Engineer: The surface this nanobody covers takes in a helix face, a strand and nearby loops of an archaeal winged helix-turn-helix domain-containing protein.

Target: MCEERKNNIGCCEEPPTENIKKLRKIAKALHCKKRWEIIGIIGTGTATTSQIKNQLQKQQEITQSSLYYHLSQLKKSGIIEVQNYKEKGQGAPEKNWKLTTQKIEIDLLKQNKKNKEKTK

Starting nanobody: EVQLVESGGGVVQPGGSLRLSCAASGFTFSDSYMYWYRQAAGIERELIASINRRGSTDYVDSVKGRFTISRDNSENTMYLQMNSLRAEDTGLYYCASQEGGLVTLVNGDPEYWGQGTLVTVSS

Analyst: Every structure and binding effect we discuss is computed, not measured. Numbering runs sequentially along each chain, without an antibody scheme.

Engineer: In the binder's CDR3, T104 makes a backbone-to-backbone hydrogen bond with target E105. Estimate whether T to L at position 104 improves, impairs or maintains binding.

Analyst: It likely impairs binding severely, so the starting design remains the current lead. The mutant has no reliable bound arrangement. Threonine's beta-branched side chain may support the extended backbone needed for strand pairing better than leucine does.

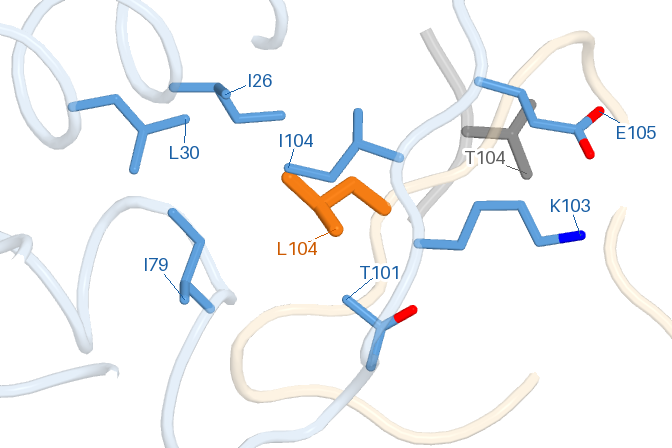
T to L at position 104, overlaid on the earlier pose, with the old side chain gray, the new one orange and target residues including K103, I104 and E105 blue. In every panel, a dashed line is a polar contact in that particular model; the text follows the consensus of the predictions, so the two can differ.

Engineer: Binder R53, in CDR2, forms a salt bridge with target D107 and sits near target K110. What is the expected outcome of R to Y at position 53?

Analyst: Probably improved binding, and this mutant becomes the current lead. The tyrosine hydrogen-bonds to D107 and rests against K110, plausibly relieving repulsion between two positive charges.

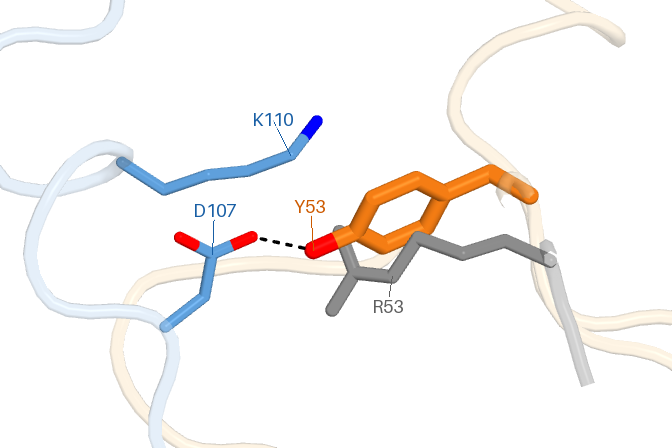
R to Y at position 53, with target D107 and K110.

Engineer: Binder F27, in CDR1, has no lasting target contact. Can you tell me whether F to Q at position 27 damages the interface?

Analyst: No, binding likely holds, and the swap is not kept. Glutamine makes no lasting contact either, which may explain the tolerance. Binder D31 gains contact with target K113, without evident benefit.

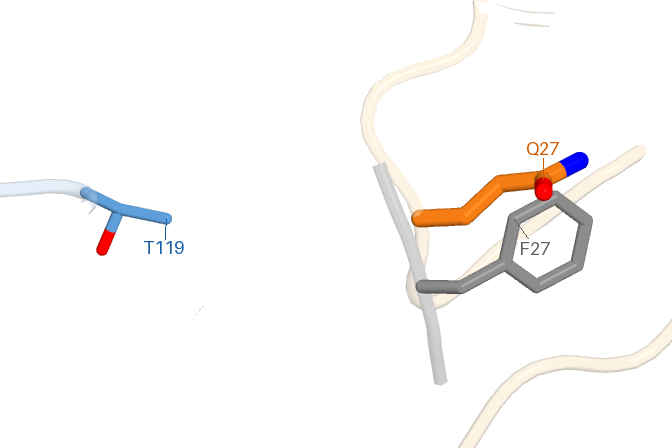
F to Q at position 27, with target T119.

Engineer: Back to binder T104 and its backbone bond with target E105. Determine whether binding rises after T to Y at position 104.

Analyst: No, predicted binding falls, and the current lead stands. The backbone bond survives, binder D31 gains packing against target K110, and binder Q98 hydrogen-bonds to target K22, but binder Y33 loses its packing against E105. The ring may unsettle its neighbors, though size alone cannot explain why leucine fares worse.

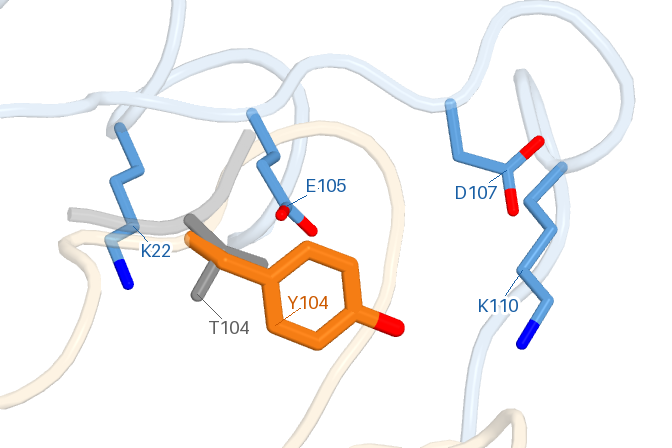
T to Y at position 104, with target K22, E105, D107 and K110.

Engineer: Binder D31, in CDR1, has a salt bridge to target K110. Explain briefly how D to Y at position 31 changes binding.

Analyst: It erodes predicted binding, so aspartate stays. The tyrosine lies against K110, while binder Y53 loses that contact and binder L105 gains one with target K22. Packing seems a poor substitute for the charge pair.

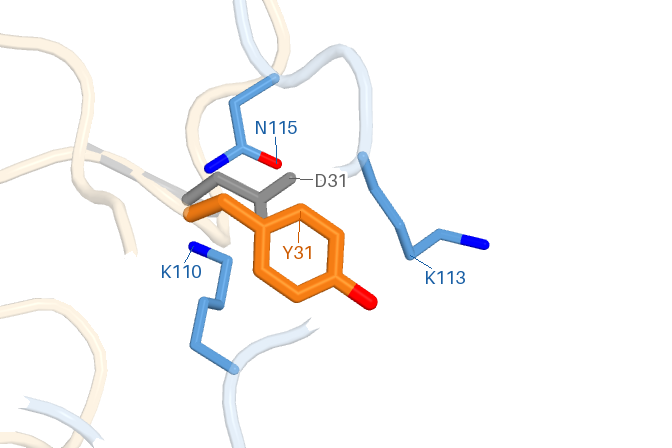
D to Y at position 31, with target K110, K113 and N115.

Engineer: Binder R54, in CDR2, forms a salt bridge with target D107. Evaluate R to D at position 54: better binder, worse binder or equivalent?

Analyst: A worse binder is predicted, so arginine stays. Aspartate makes no stable target contact, presumably because it cannot replace the bridge and shares D107's negative charge.

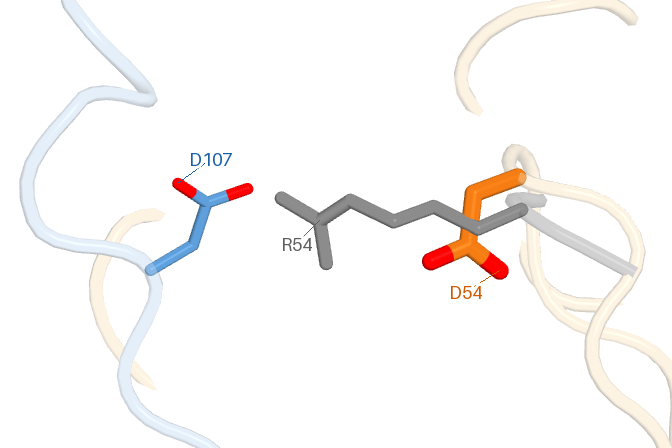
R to D at position 54, with target D107.

Engineer: Binder G108, in CDR3, only grazes target T100. Estimate whether G to A at position 108 improves, impairs or maintains binding.

Analyst: It likely improves binding, and the swap joins Y53 in the current lead. Alanine settles against T100, its methyl group probably filling a small gap.

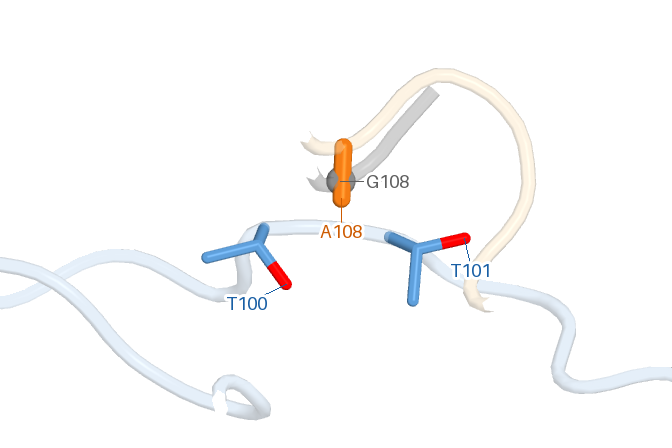
G to A at position 108, with target T100 and T101.

Engineer: Binder S32, in CDR1, makes no consistent target contact. What do you expect from S to Y at position 32?

Analyst: Probably improved binding, and the current lead takes this swap too. Tyrosine also lacks a consistent contact, but binder N52 gains a hydrogen bond to target E105. The benefit may be indirect, through the positioning of neighboring loops.

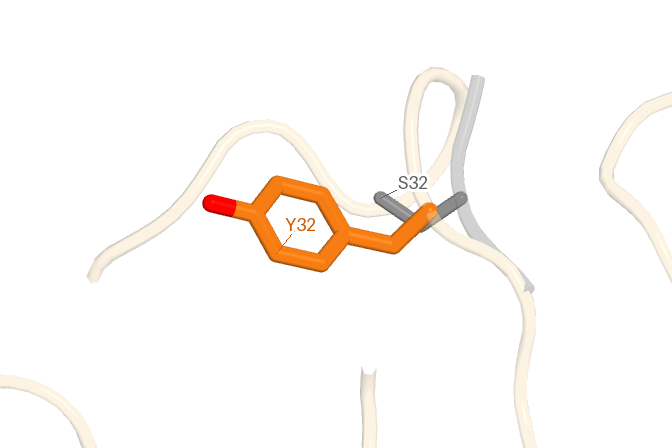
S to Y at position 32, with no target residue close enough to draw.

Engineer: In this updated lead, binder T104 still pairs with target E105's backbone. Does T to L at position 104 damage the interface here?

Analyst: Yes, binding likely suffers greatly, so threonine stays. Again no dependable complex emerges, suggesting that the gains elsewhere cannot offset a disturbed strand.

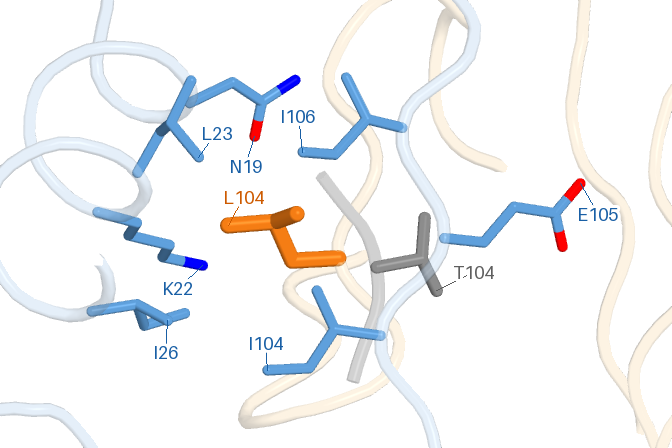
T to L at position 104, with target residues including K22, I104, E105 and I106.

Engineer: Binder V106, in CDR3, makes backbone hydrogen bonds with target T101 and K103 and nestles against K103 and E105. Determine whether binding rises after V to E at position 106.

Analyst: No, it is predicted to fall sharply, and the swap is dropped. The mutant cannot be placed on the target with confidence. Glutamate may spoil the packing and strand geometry while repelling E105.

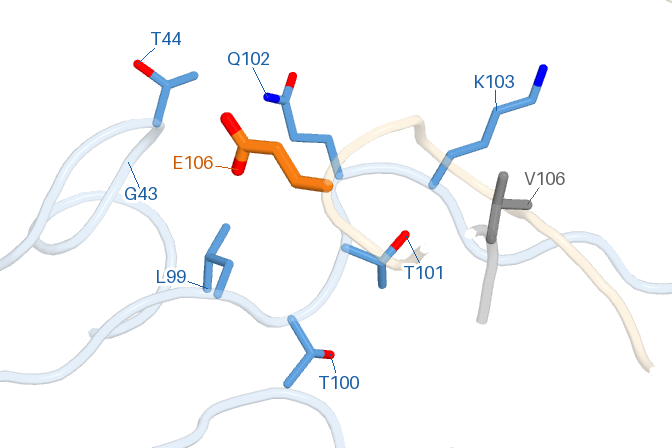
V to E at position 106, overlaid on the earlier pose, with target residues including T100, T101 and K103.

Engineer: Binder G101, in CDR3, brushes target N19, D107 and K110. How does G to A at position 101 change binding?

Analyst: It leaves predicted binding about as is, and glycine stays. Alanine skims the same residues, so its methyl apparently finds little to grip.

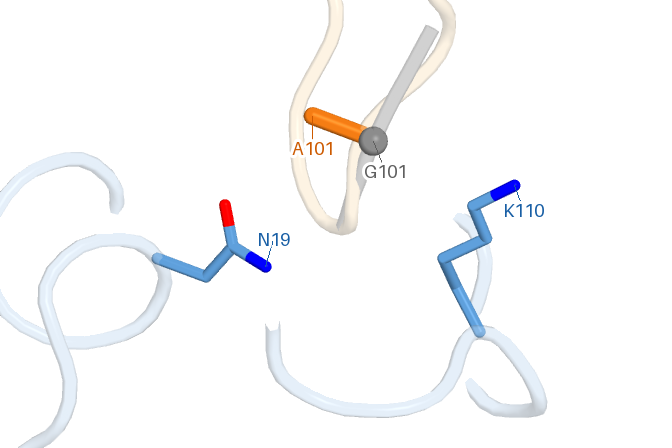
G to A at position 101, with target N19 and K110.

Engineer: From that same lightly touching glycine, evaluate G to D at position 101: better, worse or equivalent?

Analyst: Equivalent, by prediction, so the current lead is unchanged. Aspartate hydrogen-bonds to target N19 and presses against it, but the cost of shedding water may cancel that gain.

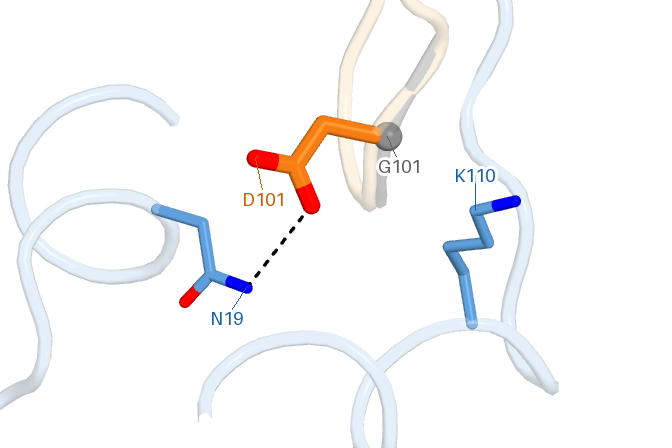
G to D at position 101, with target N19 and K110.

Engineer: Binder Y53 hydrogen-bonds to target D107 and lies against both D107 and K110. Estimate whether Y to S at position 53 improves, impairs or maintains binding.

Analyst: It likely maintains binding, and tyrosine is retained. Serine scarcely reaches K110 yet does about as well. The earlier gain therefore seems to owe more to removing arginine than to adding a ring.

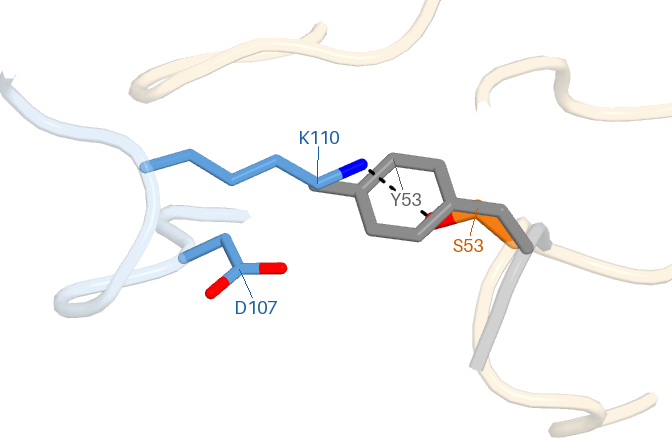
Y to S at position 53, with target D107 and K110.

Engineer: Binder L105, in CDR3, sits among target I26, G78, T101 and I104. What is the expected outcome of L to D at position 105?

Analyst: Probably much diminished binding, so leucine stays. Aspartate keeps the T101 contact and forms a salt bridge with target K22, but loses the rest. Binder V103 also loses packing against target I26, as does binder A108 against target T100. A charge pair apparently cannot replace leucine in this largely nonpolar patch.

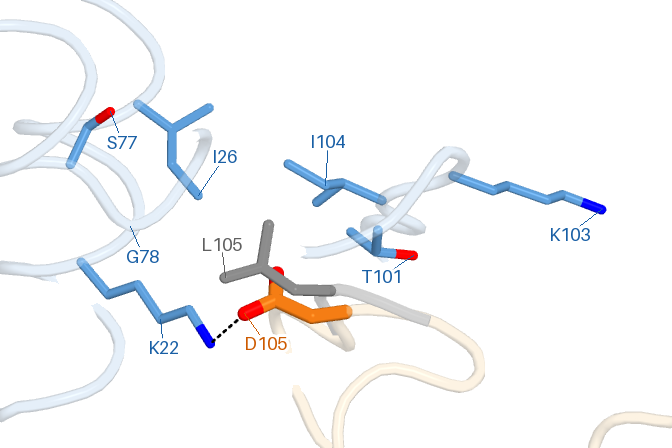
L to D at position 105, with target residues including K22, I26, G78, T101 and I104.

Engineer: Binder V103, in CDR3, tucks against target K22, L23, I26 and I106. Can you tell me whether V to K at position 103 damages the interface?

Analyst: Yes, binding likely suffers badly, and valine stays. No trustworthy bound pose appears. Lysine would probably push a long, charged side chain into a hydrophobic site beside the positive K22.

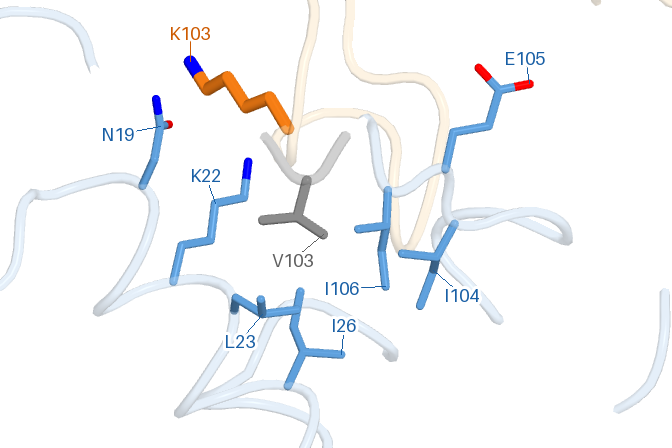
V to K at position 103, overlaid on the earlier pose, with target residues including K22, L23, I26 and I106.

Engineer: Which design comes out best overall?

Analyst: The one combining R to Y at position 53, G to A at position 108 and S to Y at position 32. It is predicted to bind far better than the start, with a confidently modelled interface.

Final nanobody: EVQLVESGGGVVQPGGSLRLSCAASGFTFSDYYMYWYRQAAGIERELIASINYRGSTDYVDSVKGRFTISRDNSENTMYLQMNSLRAEDTGLYYCASQEGGLVTLVNADPEYWGQGTLVTVSS

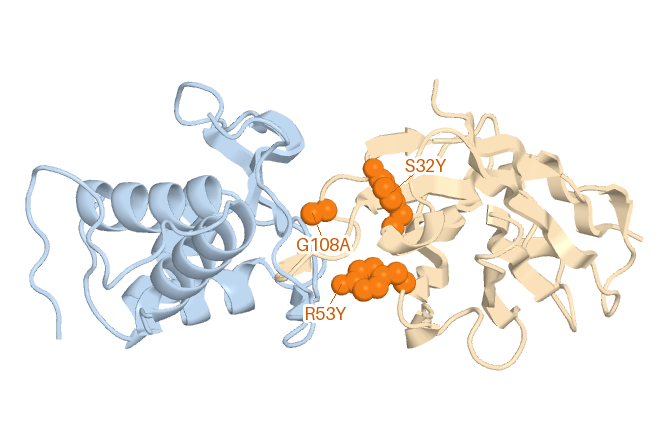
The whole final complex, with the target pale blue, the binder pale orange and side chains that differ from the start as orange spheres.

Engineer: What does this target want from a binder?

Analyst: The predictions favor a CDR3 strand whose L102, T104 and V106 pair with the backbone of target D107, E105 and K103. Nonpolar binder L102, V103 and L105 cover the adjoining helix face, threonine suits position 104, valine suits 106, and alanine at 108 adds packing against target T100.

Around that core, they favor an acidic binder residue at 31 facing target K110 and K113, a basic one at 54 facing target D107, and tyrosine at 32, with binder Y33 and N52 hydrogen-bonding to target E105. Binder position 53 does well with uncharged tyrosine or serine, while 27 and 101 tolerate the swaps tried.

They argue against lysine at binder position 103, acidic residues at 54, 105 or 106, leucine or tyrosine at 104, tyrosine at 31, and a positive charge at 53 beside target K110.